# Side-chain swaps in a minibinder against a Chitinimonas amidase

The binder covered a surface formed largely by the C-terminal strands, helix and loops of a nicotinamidase-related amidase from Chitinimonas, together with that protein's N-terminus. The binder had 77 residues and made contact mainly through helices 3 and 4. All structures and binding outcomes here were computer predictions, not measurements.

Target sequence: MTWALVVVDGLQWQGVSAVGQAARVSERIQALVRGFSEAGERVFHVENALERADLSASPGKGQQVLRRYGTDAFAGSGLARQLREAGVHSIVLCGTGTDSAIDATAKRALANGFDLILASDAHLAFDRGALRAESIVEHYNSVLAELVTPGQVIEVLPTAELLAVLRDEPAMPAAVGW

Starting binder: RRRRRRREIKDELRRSLRDSSDEVREALDEFIRAIDDPGASYRKRFDTYRKLAKAVKHQRHALRLLRRLWRLLMAER

The two are predicted to dock like this:
């Protein structure tokens, strides 16, 4: 399986003093970025063209920054072309906007012929009236796992599982013995 | 209890896919071999899981069984 990490609006949290849920999600996004980079896999940071004029940080080895011109990460960004040129067939998705950019990007990725893995604990929502961010995240994790497409598959998996896969860890601890 | 549940789901998955295409049966065999191999890595198990999930993506019952089995395997970490 050839895969890549797509981080939607994740750089805005870099170096920001976040608390609570935002801090936890930021830590998991950074762990995924490090994990994919250290494994030699591609990382695409996709930032909203209308909200970010400059990047204060350079991307690391094997990382790219793209700019989107719409709600989903593919909108005018060249992301689909970059993924195809890299031979990527599966996207791991994380970042900001569970019920906006993340939702739109997941559906667009499937429609563009990519399989999708949503990192279940590495996307961030904000309260919407009486709806709490945590409930929004949980709702979308459930709903997106049920998407049906003609040719593609979606999974919703926790960050810890993805990191274990990236590190190529033994499924049974060898040091425990038999 | 968890081992019994895992075995039951594995058996039901095999029955669900018994009459499937060669592609599906080959993907199933690779997956079962990987999860039964104590020397297999998470990456090896994951790659076979994803291959099988894609092969059965339109078989909702089989896909749900596969996902449930996978969750049980990951809970053993």
């Amino acid at each position: 399986m050839t895969w890549a990490l797509v981080v939607v609006d994740g750089l805005q949290w870099q170096g920001v003093s976040a608390v609570g849920q935002a801090a936890r999600v930021s830590e998991r996004i950074q762990a995924l970025v490090r994990g994919f980079s250290e494994a030699g896999e591609r990382v695409f940071h996709v930032e909203n063209a209308l909200e970010r004029a400059d990047l204060s940080a350079s991307p690391g080895k094997g990382q790219q920054v793209l700019r989107r011109y719409g709600t989903d990460a593919f909108a005018g960004s060249g992301l689909a072309r970059q993924l195809r040129e890299a031979g990527v067939h599966s996207i791991v998705l994380c970042g900001t906007g569970t019920d906006s950019a993340i939702d739109a990007t997941a559906k667009r990725a499937l429609a563009n012929g990519f399989d999708l893995i949503l990192a279940s604990d590495a996307h961030l929502a904000f309260d919407r009236g009486a709806l709490r961010a945590e409930s929004i995240v949980e709702h979308y994790n459930s709903v997106l796992a049920e998407l049906v497409t003609p040719g593609q598959v979606i999974e919703v998996l926790p960050t810890a599982e993805l990191l274990a896969v990236l590190r190529d860890e033994p499924a049974m601890p060898a040091a425990v013995g038999w | 209890r968890r081992r019994r549940r895992r075995r039951e789901i594995k058996d039901e998955l095999r029955r669900s896919l018994r009459d499937s295409s060669d592609e599906v049966r080959e993907a199933l065999d690779e997956f079962i071999r990987a999860i039964d191999d104590p020397g297999a890595s998470y990456r090896k198990r994951f790659d076979t899981y994803r291959k099988l999930a894609k092969a059965v993506k339109h078989q909702r019952h089989a896909l749900r069984l596969l996902r449930r089995l996978w969750r049980l395997l990951m809970a053993e970490r």

Each mutant was built on and compared with the reference, meaning the best design up to that point. Swaps always refer to binder residues.

## K54->L

K54->L, in helix 3, was predicted to weaken binding. The lysine had formed a salt bridge with target D115 and a hydrogen bond to the G151 backbone. Leucine lay against target Q152 and V153 instead, which apparently did not repay the lost polar bonds.

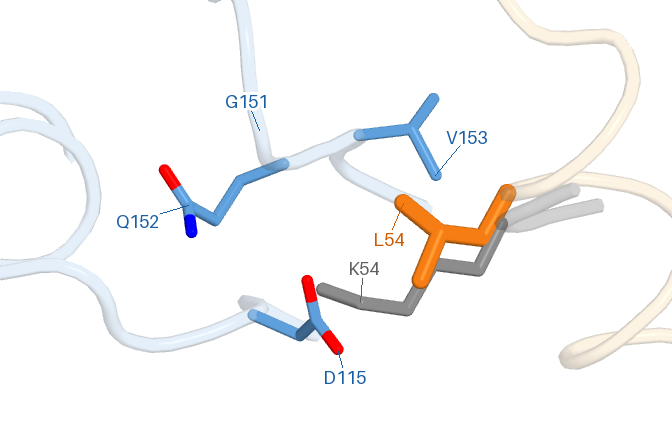
K54->L beside target D115, G151, Q152 and V153, with the old side chain gray, the new one orange and target residues blue. Throughout, dashed lines are the polar contacts of just the one model drawn; the discussion ignores those that don't recur across predictions.

## H58->R

The loop swap H58->R left predicted affinity about the same. Arginine preserved the hydrogen bond to the backbone of target P150 but lost histidine's packing against that proline, while binder K57 picked up target V153. The starting design remained the reference.

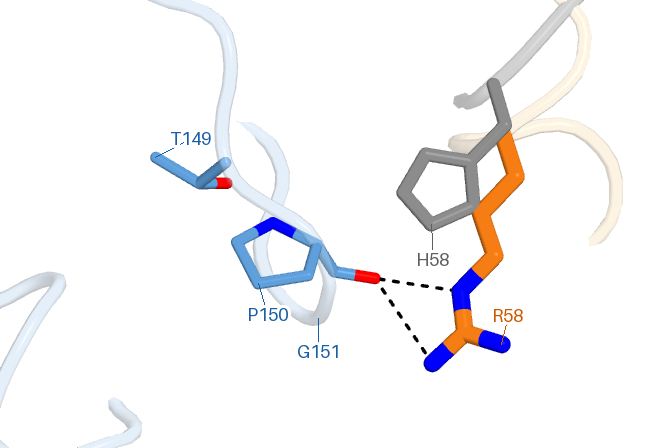
H58->R near target T149, P150 and G151.

## R77->G

R77->G, at the binder's C-terminus, was predicted to be tolerated, with no gain. The salt bridge to target E169 disappeared and glycine only grazed M172, suggesting that this terminal charge pair contributed little.

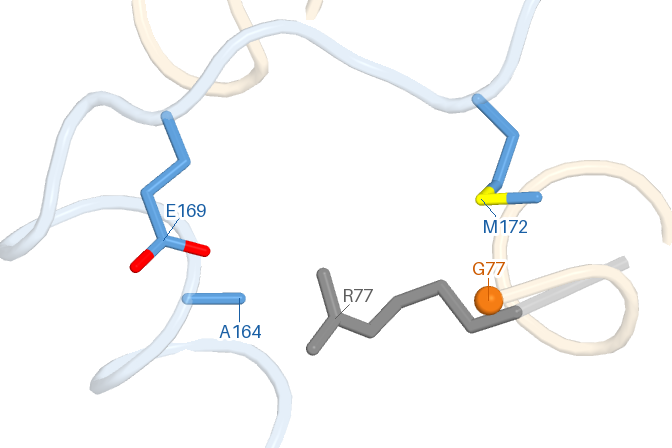
R77->G with target A164, E169 and M172.

## R45->I

Predicted affinity rose with R45->I in helix 3. Arginine had rested on target A171, whereas isoleucine just brushed it, and binder W70 lost its packing on target E161. These contacts did not explain the gain. The mutant became the reference.

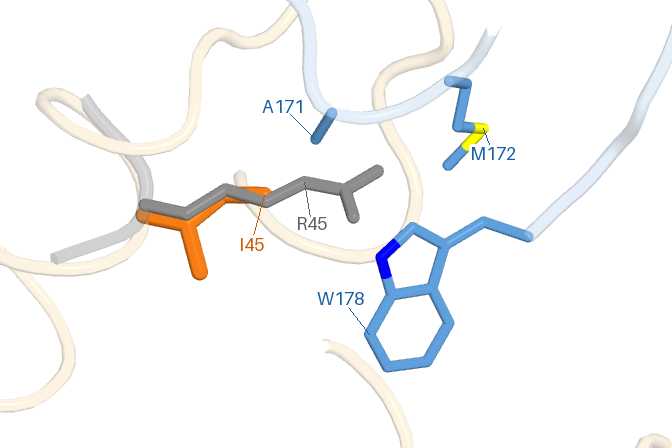
R45->I near target A171, M172 and W178.

## R50->M

R50->M, also in helix 3, was predicted to stabilize the complex. Arginine had contacted target M1 and I117 and hydrogen-bonded to S90. Methionine gave up that bond, kept both nonpolar neighbors and added packing on E155. A flexible, uncharged chain probably suited this greasy patch better, even though binder K54 lost its bond to target G151. The swap was carried forward alongside I45.

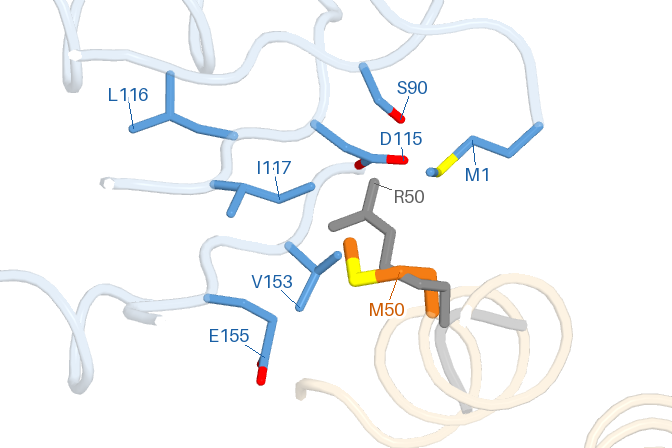
R50->M among target M1, S90, I117 and E155.

## F46->Y

F46->Y was predicted to be severely damaging. In helix 3, phenylalanine had nestled among target M1, W3, I117, L157 and V165. Tyrosine lost I117 and L157, and binder R43 lost a salt bridge to target E41. The pocket likely had neither room nor a partner for the added hydroxyl.

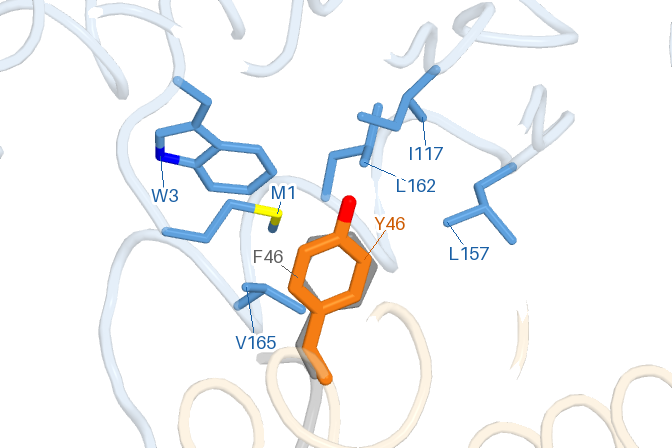
F46->Y among target M1, W3, I117, L157 and V165.

## D47->E

With D47->E in helix 3, predicted affinity held steady. The longer glutamate leaned on target M1, which aspartate had hardly reached, but the reference stayed as it was.

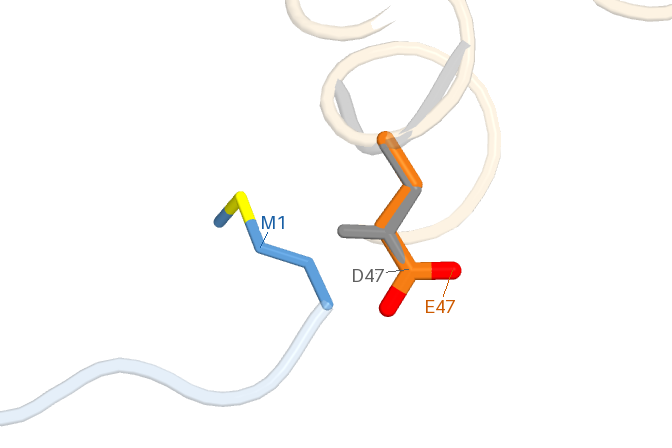
D47->E next to target M1.

## R77->H

R77->H was predicted to be neutral. Arginine had touched target A164 and paired with E169, while also lying near the like-charged R167. Histidine offered only a hydrogen bond to E169, again suggesting an undemanding position.

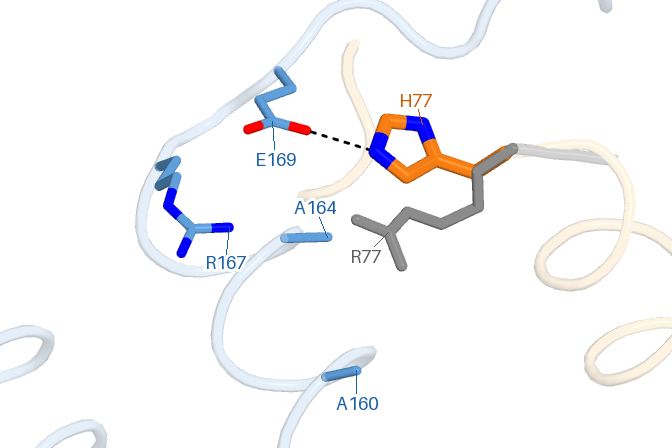
R77->H near target A164, R167 and E169.

## R67->M

Predicted affinity fell sharply with R67->M in helix 4. Arginine had hydrogen-bonded to the backbones of target A145 and I154 and formed a salt bridge with E155. Methionine, which cannot donate such bonds, settled against L157 instead. Losing that polar network was the likely cost.

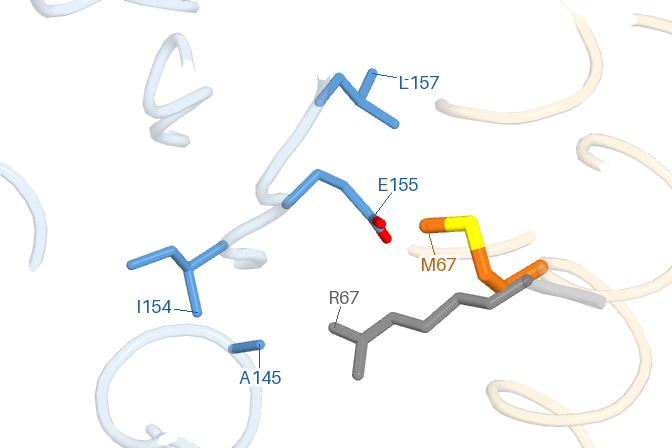
R67->M with target A145, I154, E155 and L157.

## A53->Y

A53->Y, in helix 3, was predicted to diminish binding. Alanine had only skimmed target V153 and E155. Tyrosine pressed against both and against I154, hydrogen-bonding to the I154 backbone, while binder R67 lost its own bond there. The ring seemed to gain its contacts at that arginine's expense.

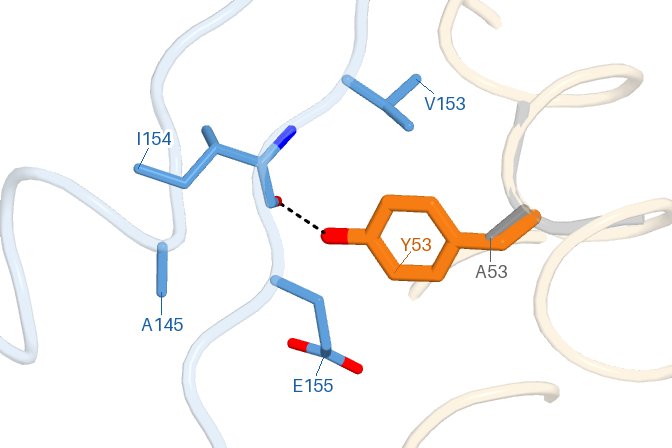
A53->Y beside target V153, I154 and E155.

## F46->W and K54->L

Together, F46->W and K54->L were predicted to destabilize the complex greatly. Tryptophan kept most of the pocket contacts but lost target M1, and binder M50 came away from target I117 and E155. Leucine again forfeited the salt bridge to target D115. The larger ring may have crowded its neighbors, but K54->L had been unfavorable alone, so tryptophan's share was uncertain.

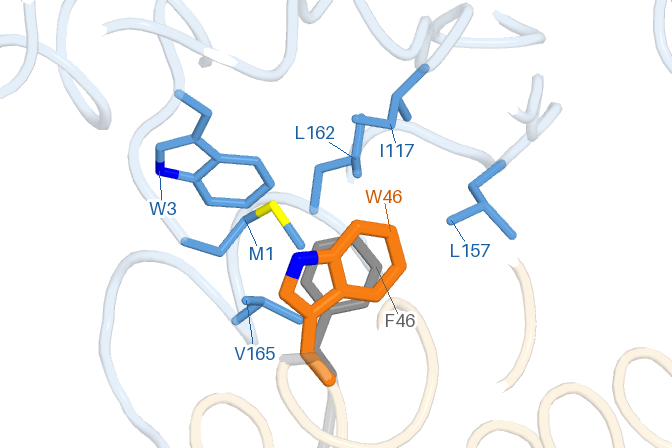
F46->W among target M1, W3, I117, L157 and V165.

## R67->V and R77->K

The pair R67->V and R77->K was predicted to weaken binding drastically. Valine made no lasting target contact in place of arginine's network, while lysine retained the salt bridge to target E169. Earlier results at both positions pointed toward the loss of R67, though neither swap was tested alone.

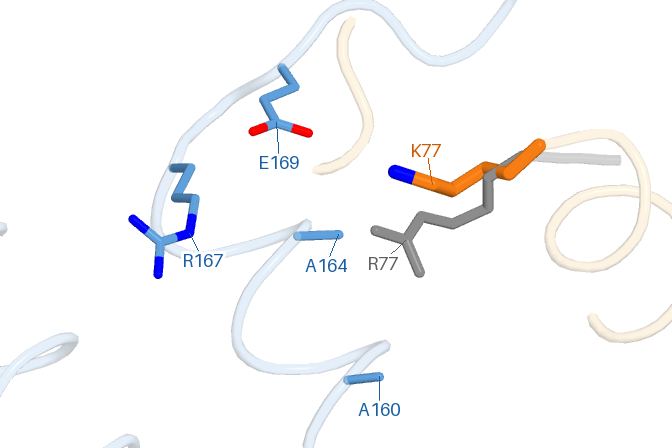
R77->K near target A164, R167 and E169.

## R3->Q and M50->Q

Combining R3->Q with M50->Q was predicted to be damaging. Position 3, in helix 1, had no stable target contact before or after. Glutamine at 50 kept target M1 but lost I117 and E155. A polar amide plausibly fitted this patch less well than methionine, although the two swaps were not separated.

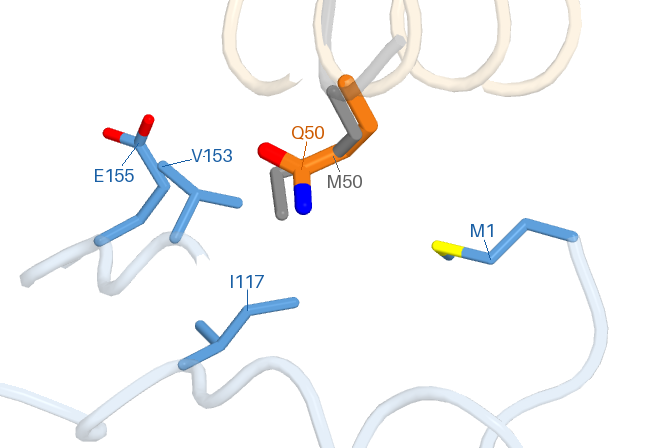
M50->Q with target M1, I117 and E155.

## S41->Y and R67->K

S41->Y with R67->K brought a steep fall in predicted affinity. In the loop before helix 3, tyrosine traded serine's hydrogen bond to target D168 for packing along D168, E169 and P170. Lysine scarcely reached target A145 and E155. Positive charge alone apparently could not reproduce the bonds of arginine's longer, forked side chain, but either swap could have contributed to the drop.

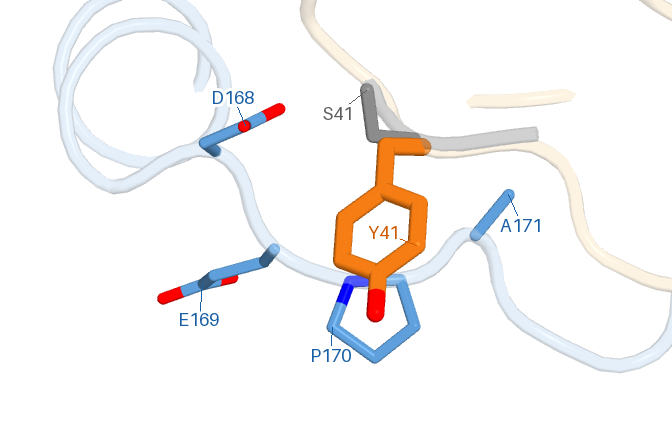
S41->Y along target D168, E169, P170 and A171.

## Y42->M and D47->E

Y42->M and D47->E, both in helix 3, were together predicted to boost binding. Methionine lost tyrosine's contact with target P170 but kept A164, V165, E169, A171 and the backbone hydrogen bond to E169. Glutamate, like aspartate, only grazed target M1. Binder I45 now rested on target A171 and binder R77 bonded to the P170 and A171 backbones, while binder R43 lost its bonds to target M1 and E41.

Since D47->E alone had been neutral, the slimmer methionine may have let the target's tail settle closer, though it was never tried by itself. Both swaps entered the reference.

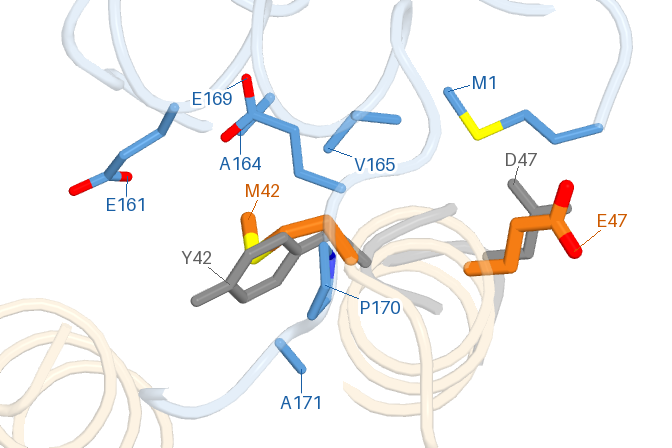
Y42->M and D47->E with target M1, A164, V165, E169, P170 and A171.

## K44->E and L63->R

K44->E plus L63->R was predicted to be tolerated, without improvement. Position 44, in helix 3, made no sustained target contact either way. In helix 4, leucine had barely met target E155, whereas arginine formed a salt bridge with it and bonded to the I154 backbone. Binder R67 also gained a salt bridge to target E146. The contacts did not explain why no benefit followed, and neither swap was kept.

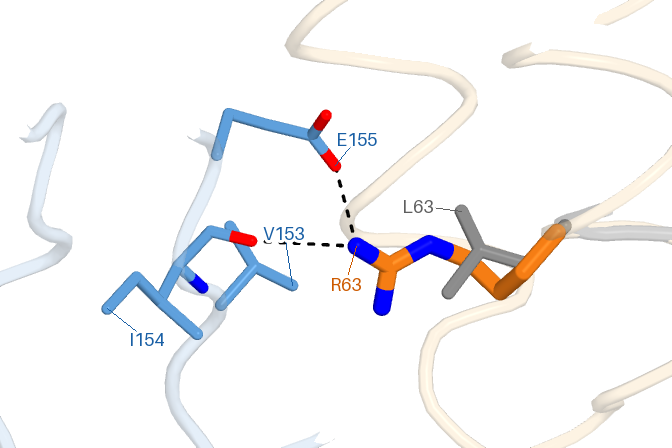
L63->R beside target V153, I154 and E155.

## The best design

The best design carried Y42->M, R45->I, D47->E and R50->M. It was predicted to bind far more strongly than the starting binder, with a confidently modelled interface.

Final binder: RRRRRRREIKDELRRSLRDSSDEVREALDEFIRAIDDPGASMRKIFETYMKLAKAVKHQRHALRLLRRLWRLLMAER

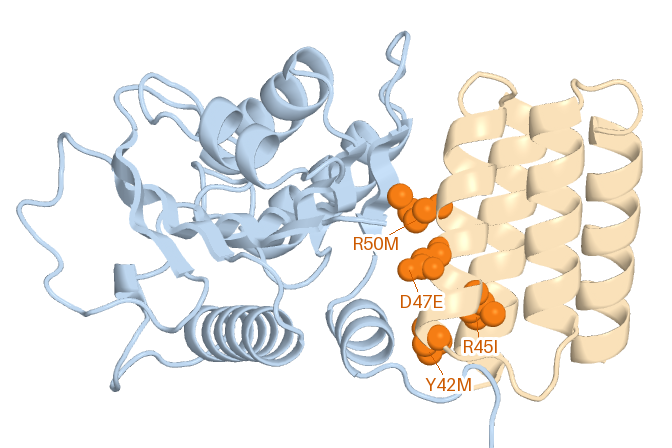
The final complex, with the target pale blue, the binder pale orange and side chains differing from the start as orange spheres.

## What this target wants from a binder

The predictions favored a nonpolar center on helix 3. That meant phenylalanine at binder position 46, in the pocket of target M1, W3, I117, L157 and V165, with methionine beside it at 50. Along the target's tail they favored isoleucine at 45 and, less certainly, methionine at 42.

Around that center, they favored specific polar partners: binder R67 for target E155 and the A145 and I154 backbones, and binder K54 for target D115. Binder positions 47, 58 and 77 accepted the swaps tried.

The predictions argued against replacing R67, even with lysine, and against a hydroxyl or larger ring at 46, leucine at 54, or a bulky aromatic at 53. Added contacts did not reliably raise predicted affinity, especially when they displaced an existing polar bond.